Side-chain changes in a minibinder against a VOC domain-containing protein

The surface that the binder covered on its target, a VOC domain-containing protein from the PVC group of bacteria, was a patch of strands and adjoining loops. It offered an indole ring, a few aliphatic side chains, a run of glycines and some acidic groups. The binder was a helical minibinder of 73 residues.

Target sequence: MNVERVKYVIWANDMDRALNFYETVFDGEIAKRSEVISEVVVAGATIGIHGGGEGSVTWTGMTFQVADVVQGASEVKAAGGTLTREPQEEDGEPPHLAMCRDPEGNEFMLTRKRS

Starting binder sequence: SLPDRLRALLRRMLRATSDPAIRKAIRLMLKATDYFERKGTNESLVAYLSGFAQHNSAARQVYERLDREVIGQ

Backbone model:
């Protein structure tokens, strides 16, 4: 099987708010914009955003690996997202995980590469 | 056509309801019908409407009727 693209699908209540979040937090490139379906490219992956979400909390399974989870969590909050669990140090090491939610109710993780 | 039949039922439902959430779902379904008629397929349209029904309770109510009267025919 030759896979040409992998696309994740999430749902948004406010499409412009969703697009602004992923563009701002993850430097996402908006590849398609409409009220029905939009697409944002982040690090070569496509996030498909479908209009019509009702803001229900949904675990998406998306995980964004970043260099600094604490800084990333701060950026999520500043852009209108929330943390469902604050990043916490483990055994004296910097946090490796933050549990986040976008403004539309979609939950995802920030992670860092462990040394 | 499937788009024409969907629009006809959706417009009738829109005239028959005052529920804001139901009206909002119907209006987006009308936009989706136009979108996929131009840029997709009937299969893509049904997949979107089914997904919308799984992620929005008002959309689920509308979809049940669309499925019974149009899509499931």
């Amino acid at each position: 099987m030759n896979v040409e693209r992998v696309k994740y699908v999430i749902w948004a209540n406010d499409m412009d708010r969703a697009l602004n979040f992923y563009e701002t937090v993850f430097d996402g490139e908006i590849a398609k914009r409409s009220e029905v379906i939009s697409e944002v490219v982040v690090a070569g992956a496509t996030i498909g955003i479908h209009g019509g979400g009702e803001g229900s909390v949904t675990w998406t399974g998306m995980t964004f690996q970043v260099a600094d989870v604490v800084q990333g969590a701060s950026e999520v909050k500043a852009a209108g997202g929330t943390l469902t669990r604050e990043p916490q140090e483990e055994d004296g090491e910097p946090p490796h995980l933050a549990m986040c939610r976008d403004p539309e109710g979609n939950e995802f993780m920030l992670t860092r590469k462990r040394s | 056509s499937l788009p024409d039949r969907l629009r006809a039922l959706l417009r009738r439902m829109l005239r028959a309801t005052s529920d804001p959430a139901i009206r909002k779902a119907i209006r987006l379904m009308l936009k989706a019908t136009d979108y996929f008629e131009r840029k997709g397929t009937n299969e893509s349209l049904v997949a979107y409407l089914s997904g919308f029904a799984q992620h929005n309770s008002a959309a689920r109510q509308v979809y049940e009727r669309l499925d019974r009267e149009v899509i499931g025919q």

All structures and outcomes described here were computed from predictions of the interface, and none was measured. Each variant was made from the best design so far and compared with it. Changes always refer to the binder.

Variant 1. The changes p.Tyr35Ile + p.Phe52Gln + p.His55Glu were made together. Tyr35, in helix 2, had rested on the target's Val36. In helix 3, Phe52 had lain against the target's Trp11 and Gly52, and His55 against Trp11. By the model, the variant was far less likely to bind, and it was dropped. No reliable placement on the target emerged. Replacing the rings beside Trp11 with polar and charged groups may have stripped away useful packing, but the blame could not be assigned to any one change.

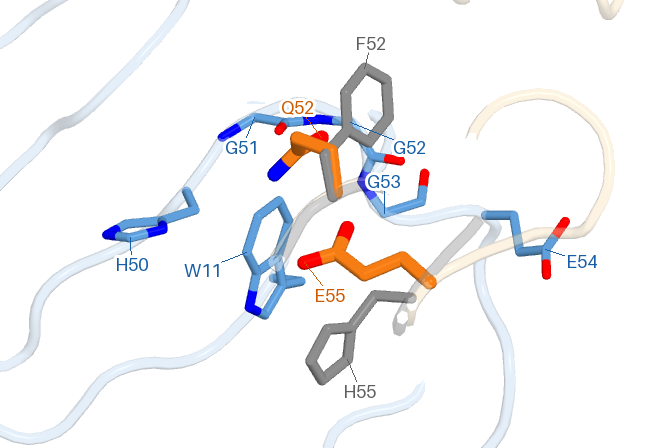
The changes p.Phe52Gln + p.His55Glu, laid onto the earlier design's pose near the target's Trp11, Gly52 and Glu54, with old side chains in gray, new ones in orange and target residues in blue. Only one of the repeated predictions is pictured each time, with dashes for its possible hydrogen bonds; the text counts only contacts that most of the models share.

Variant 2. The change p.Tyr48Val altered a helix 3 residue that had packed against the target's Trp11, Val36 and His50 and hydrogen-bonded to the backbone of Gly51. The predicted likelihood of binding fell steeply, so Tyr48 stayed. The model could not settle on a pose for this variant. Valine is short and has no hydroxyl, so it probably could neither span the same surface nor reach the target's backbone.

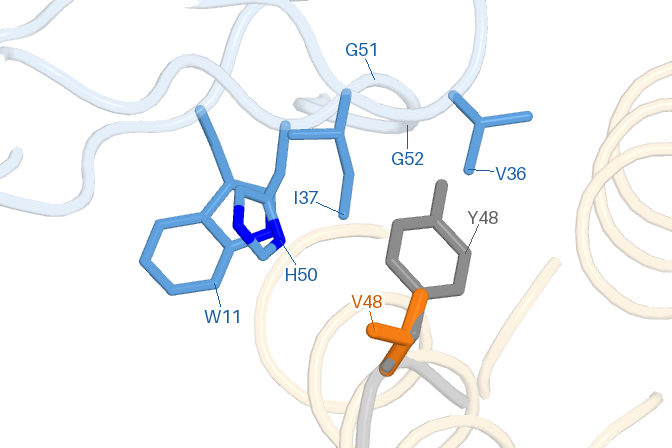
The change p.Tyr48Val, with the target's Trp11, Val36, His50 and Gly51.

Variant 3. In helix 4, p.Ser57Tyr replaced a serine that had hydrogen-bonded to the target's Glu54 through both backbone and side chain. The model judged this variant less likely to bind, and serine was kept. Tyr57 retained the backbone bond but made none with its side chain. Although both residues carry a hydroxyl, tyrosine holds it much farther out, presumably beyond the spot where Glu54 could use it.

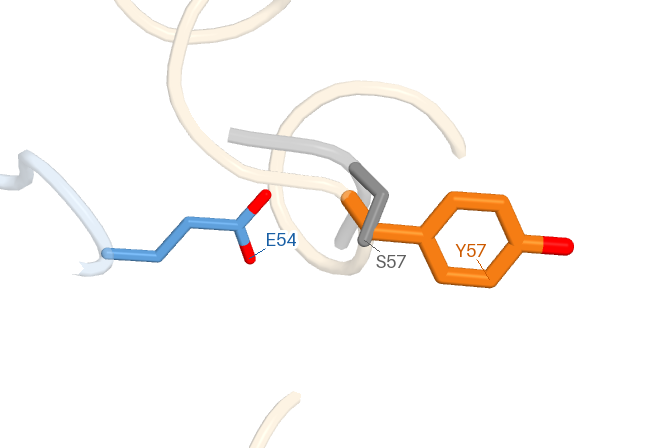
The change p.Ser57Tyr, beside the target's Glu54.

Variant 4. The change p.Tyr35Leu was made alone, at the helix 2 position that leaned on the target's Val36. Binding was about as likely as before in the model, and the starting design remained in place. Leu35 still packed against Val36, while the binder's Leu28 came to rest on the target's Glu35 and Val36. This suggested that a sizeable hydrophobic side chain was enough at position 35, with no need for a ring or hydroxyl.

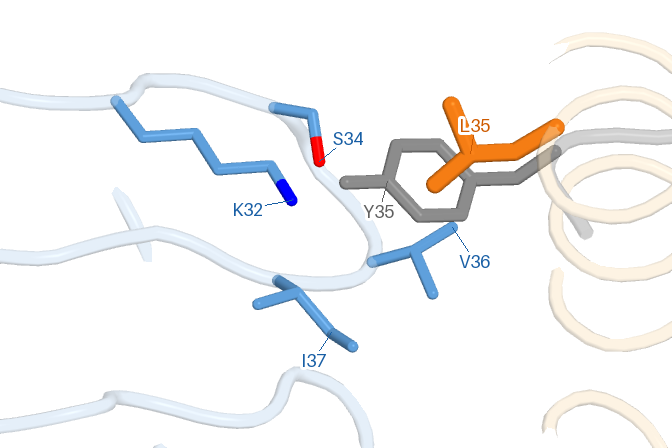
The change p.Tyr35Leu, near the target's Lys32, Ser34, Val36 and Ile37.

Variant 5. In the loop between helices 3 and 4, p.Asn56Ser exchanged a residue that had hydrogen-bonded to the backbone of the target's Gly52. The variant came out less likely to bind, by the model, and was set aside. Its position on the target was uncertain. Serine can also donate a hydrogen bond, but it may have been too short to stand in for the asparagine amide.

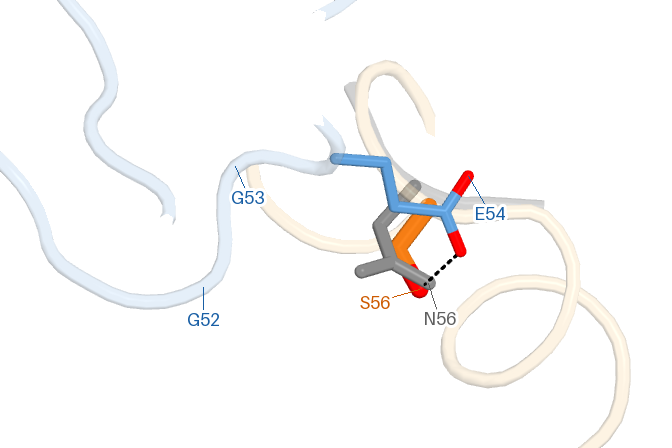
The change p.Asn56Ser, by the target's Gly52, Gly53 and Glu54.

Variant 6. This variant combined p.Tyr35Phe + p.Tyr48Arg + p.Asn56His. On the target, Tyr35 had touched Val36, Tyr48 had contacted Trp11, Val36, His50 and the Gly51 backbone, and Asn56 had bonded to the Gly52 backbone. The model rated binding far less likely, and none of the changes was kept. There was no trustworthy pose to inspect. A flexible, charged arginine seemed a poor substitute for a ring among largely nonpolar neighbours, though its effect was not separated from the others.

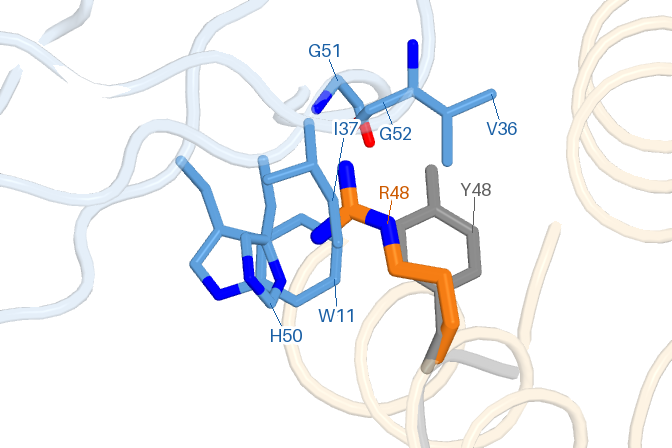
The change p.Tyr48Arg, laid onto the earlier design's pose among the target's Trp11, Val36, Ile37 and His50.

Variant 7. Next came p.Ala25Val + p.Lys31Glu + p.Ser44Glu. Lys31, in helix 2, had packed against the target's Glu35 and formed a salt bridge with it. Ala25 in helix 2 and Ser44 in helix 3 had no lasting contact with the target. Predicted binding became less likely, and the set was discarded. Glu31 only grazed the target's Glu35 and Val36, and the other new residues stayed clear of the interface. Trading a salt bridge for neighbouring negative charges was a plausible cause, but the accompanying changes could also have contributed.

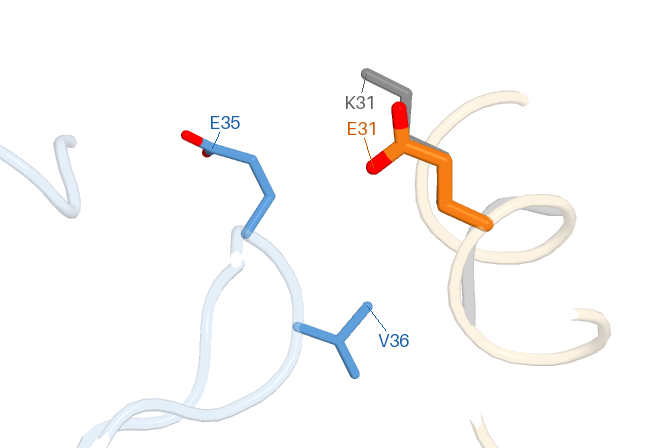
The change p.Lys31Glu, facing the target's Glu35 and Val36.

Variant 8. The change p.Thr33Val fell on a helix 2 residue that made no consistent contact with the target. The modelled chance of binding was essentially unchanged, and the variant was not carried forward. Val33 did not engage the target either. Swapping a hydroxyl for a methyl group preserves the side chain's shape, which apparently mattered little to the interface at this position.

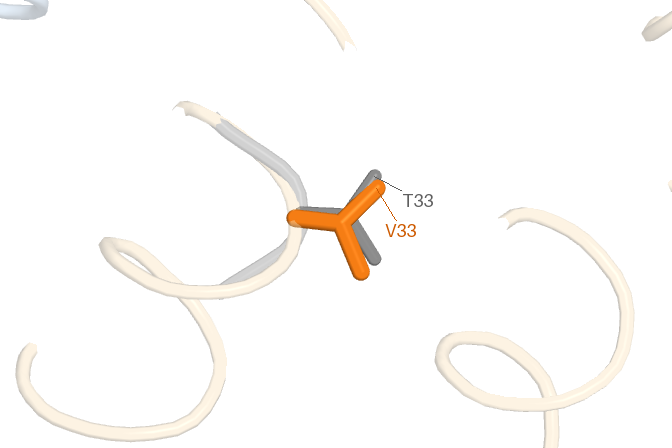
The change p.Thr33Val, with no target residue close enough to be drawn.

Variant 9. With p.His55Leu, an aliphatic side chain replaced the helix 3 histidine that had lain against the target's Trp11. This variant was much less likely to bind, according to the model, so His55 was retained. No dependable pose was found. Hydrophobicity alone was evidently not enough beside the tryptophan, and the flat shape or polar nitrogens of histidine may have mattered. That reading also fitted variant 1, which had lost the same ring.

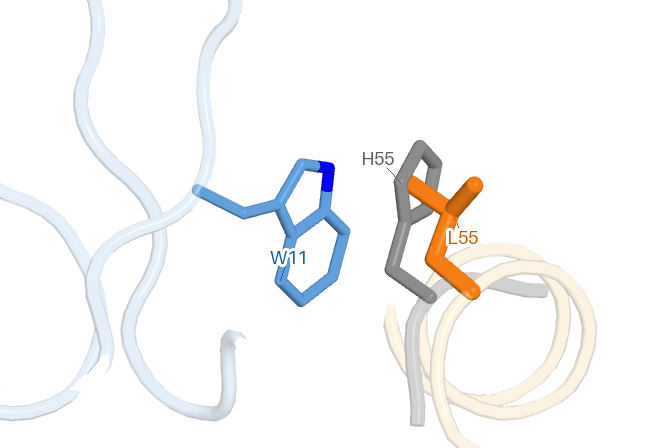
The change p.His55Leu, next to the target's Trp11.

Variant 10. The change p.Lys31His, made alone, replaced the lysine paired with the target's Glu35. The model found binding less likely, and lysine stayed. The variant could not be placed with confidence. Histidine is shorter and mostly uncharged at neutral pH, so it probably could not maintain the salt bridge. As with the glutamate in variant 7, a long, positive side chain had been given up.

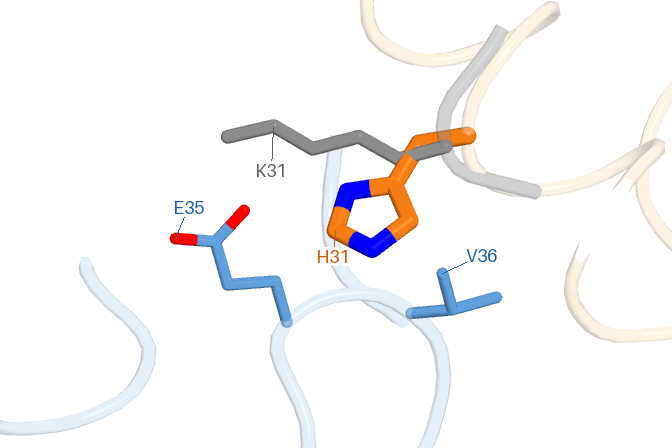
The change p.Lys31His, near the target's Glu35 and Val36.

Variant 11. In helix 2, p.Leu28His altered a residue that had only brushed the target's Glu35, Gly51 and Gly52. By the model, this variant was more likely to bind, and it became the best design so far. His28 packed against the target's Gly51 and Gly52 and hydrogen-bonded to the Gly51 backbone. Glycines leave their backbone accessible, which probably suited a flat, polar ring better than leucine. Elsewhere, the binder's Tyr48 gained a hydrogen bond to the Val36 backbone and packing against Ile37, and His55 hydrogen-bonded to Trp11. The binder's Ala32 no longer packed against Val36.

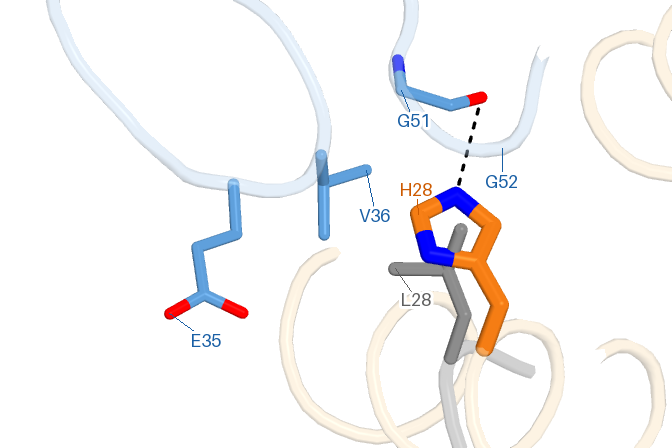
The change p.Leu28His, with the target's Glu35, Val36, Gly51 and Gly52.

Variant 12. On the design carrying His28, p.Phe52Met replaced the helix 3 ring that sat against the target's Trp11 and Gly52. The modelled likelihood of binding rose sharply, and the change was carried forward. Met52 packed against the same residues, but its neighbours shifted. The binder's His28 added a hydrogen bond to the target's Gly52 backbone, and Tyr35 reached Ile37. His55 lost its hydrogen bond to Trp11 and formed a backbone-to-backbone one with the target's Glu54. A slimmer, flexible side chain that was still nonpolar may have let the surfaces settle together more closely.

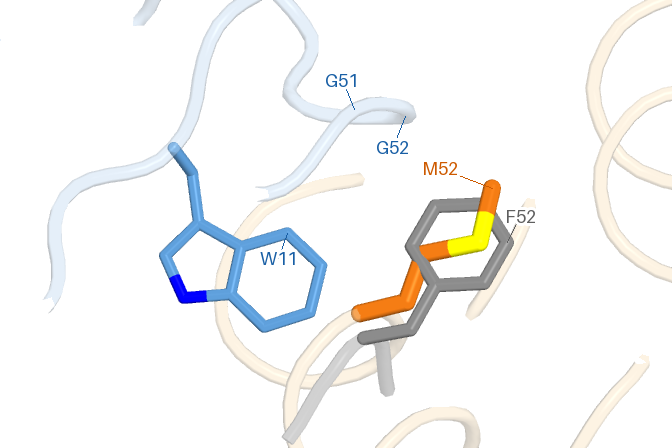
The change p.Phe52Met, against the target's Trp11, Gly51 and Gly52.

Variant 13. The change p.Ala32Pro was made in helix 2, where the alanine now only skimmed the target's Val36. Binding became far less likely in the model, and Ala32 was kept. The prediction gave no convincing pose. Proline lacks the backbone NH that a helix needs, so it may have distorted the segment carrying the binder's His28, Lys31 and Tyr35.

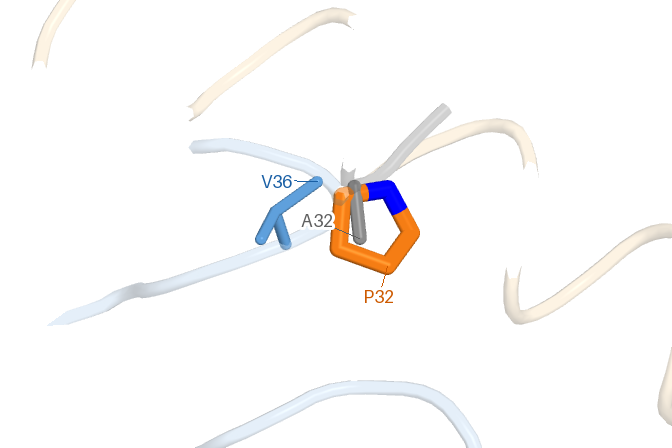
The change p.Ala32Pro, beside the target's Val36.

Variant 14. The change p.Tyr48Ile returned to a tyrosine that by now packed against the target's Trp11, Val36, Ile37 and His50 and hydrogen-bonded to the backbones of Val36 and Gly51. The model scored the variant as much less likely to bind, and it was dropped. Ile48 still touched Trp11, Ile37 and His50, but lost the hydrogen bonds and the packing on Val36. The binder's His28 also lost its bond to Gly52, and Tyr35 its contact with Ile37. Together with the valine result, this suggested that aliphatic packing could not replace a long ring tipped with a hydroxyl.

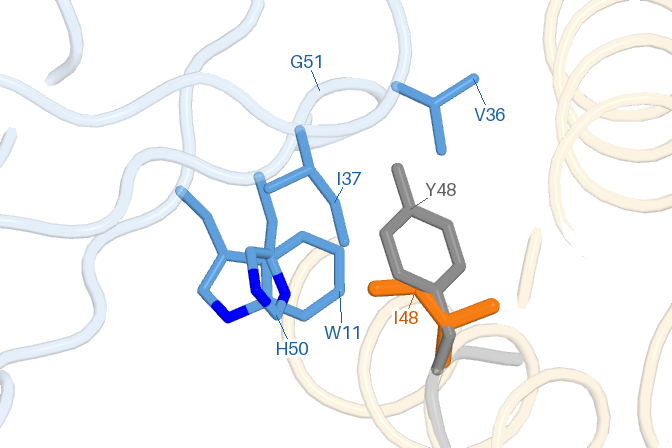
The change p.Tyr48Ile, among the target's Trp11, Val36, Ile37, His50 and Gly51.

Variant 15. The change p.Lys31Pro replaced a helix 2 lysine that, in the current design, made only glancing contact with the target's Val36. The predicted chance of binding dropped a long way, and Lys31 remained. No pose could be assigned reliably. So faint a contact did not explain the loss. Proline probably disturbed the helix, and it also removed the positive charge near the target's Glu35.

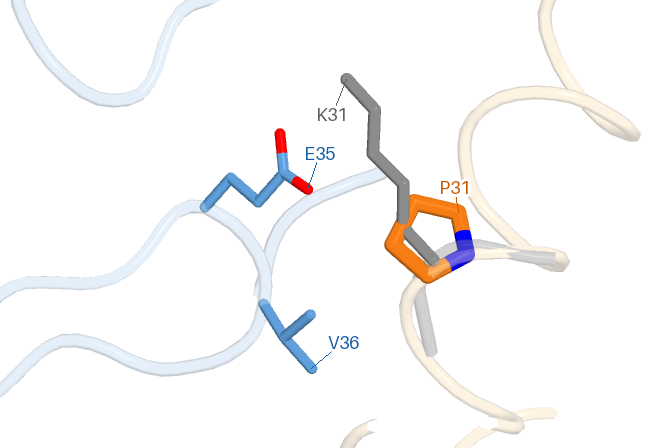
The change p.Lys31Pro, near the target's Glu35 and Val36.

Variant 16. With p.Ala32Asp, an acidic group took the place of the methyl at the edge of the target's Val36. By the model, this variant was far less likely to bind, and it was not kept. Again the binder's placement was unresolved. Aspartate is a poor helix former and would have put a charge beside a nonpolar residue, not far from the target's Glu35. Both replacements at position 32 were consistent with a need for a small residue that supports the helix.

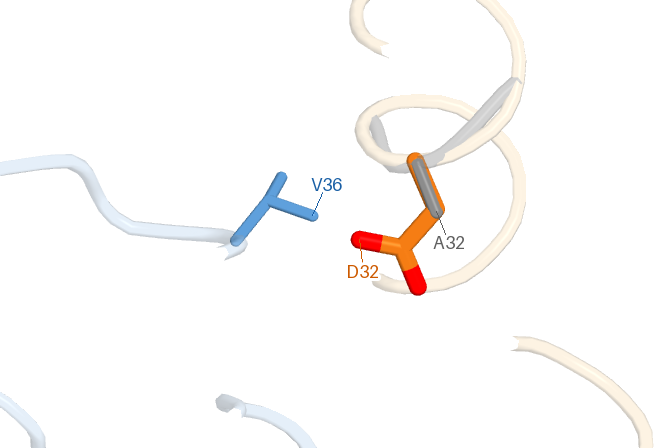
The change p.Ala32Asp, laid onto the earlier design's pose by the target's Val36.

Variant 17. The changes p.Thr33Ile + p.Arg38Thr + p.Ala47Thr affected Thr33 and Arg38 in helix 2 and Ala47 in helix 3, none of which had a steady contact with the target. The model found the combination more likely to bind, and it was adopted. The new residues made no steady contact either, so the interface did not explain the gain. An effect on the binder's own packing was possible, but no single change could be credited.

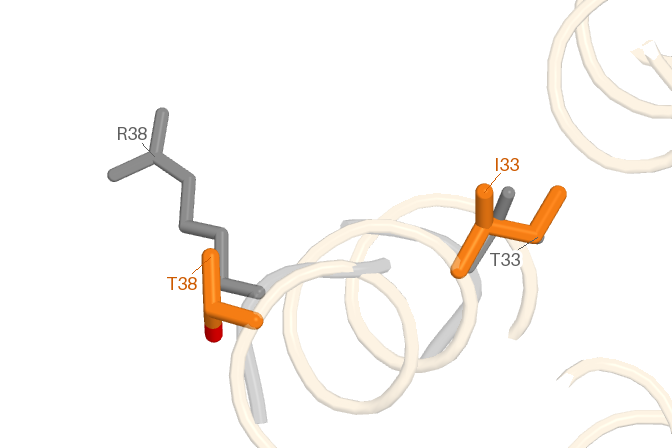
The changes p.Thr33Ile + p.Arg38Thr, with no target residue near enough to be drawn.

The best design overall was variant 17, which carried p.Leu28His + p.Thr33Ile + p.Arg38Thr + p.Ala47Thr + p.Phe52Met. By the model it was far more likely to bind than the starting design, and its interface was predicted with confidence. In it, the binder's Lys31 formed a salt bridge with the target's Glu35, and Asn56 also packed against Glu54.

Final binder sequence: SLPDRLRALLRRMLRATSDPAIRKAIRHMLKAIDYFETKGTNESLVTYLSGMAQHNSAARQVYERLDREVIGQ

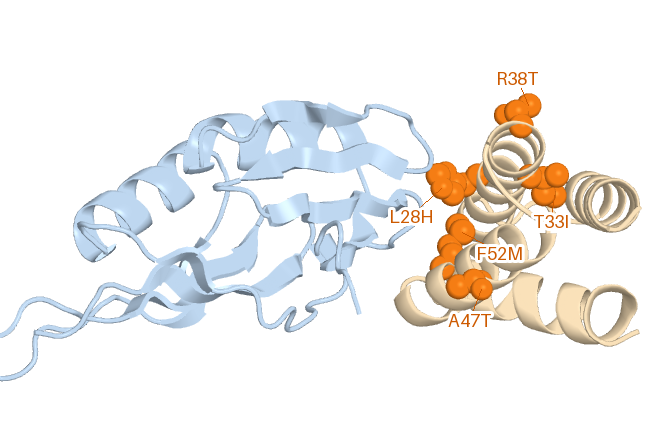
The whole final complex, with the target in pale blue, the binder in pale orange and the side chains that differ from the start as orange spheres.

The predictions favored a binder that combined packing on the target's Trp11, Val36 and Ile37 with hydrogen bonds to the backbone at Gly51 and Gly52. Tyrosine at binder position 48 did both jobs. Beside Trp11, the model preferred flexible, nonpolar methionine at 52 and histidine at 55. The glycine backbone was best served by histidine at 28 and asparagine at 56. The target's acidic residues were matched by lysine at 31 for Glu35 and a small serine at 57 for Glu54. Hydrophobic residues at 35 and 36 covered Val36 and Ile37, with leucine tolerated at 35, while the phenylalanine at 36 was never varied. The predictions argued against aliphatic replacements at 48 or 55, a shorter side chain at 56, a bulky one at 57, loss of the positive charge at 31, aspartate at 32, and proline at either 31 or 32.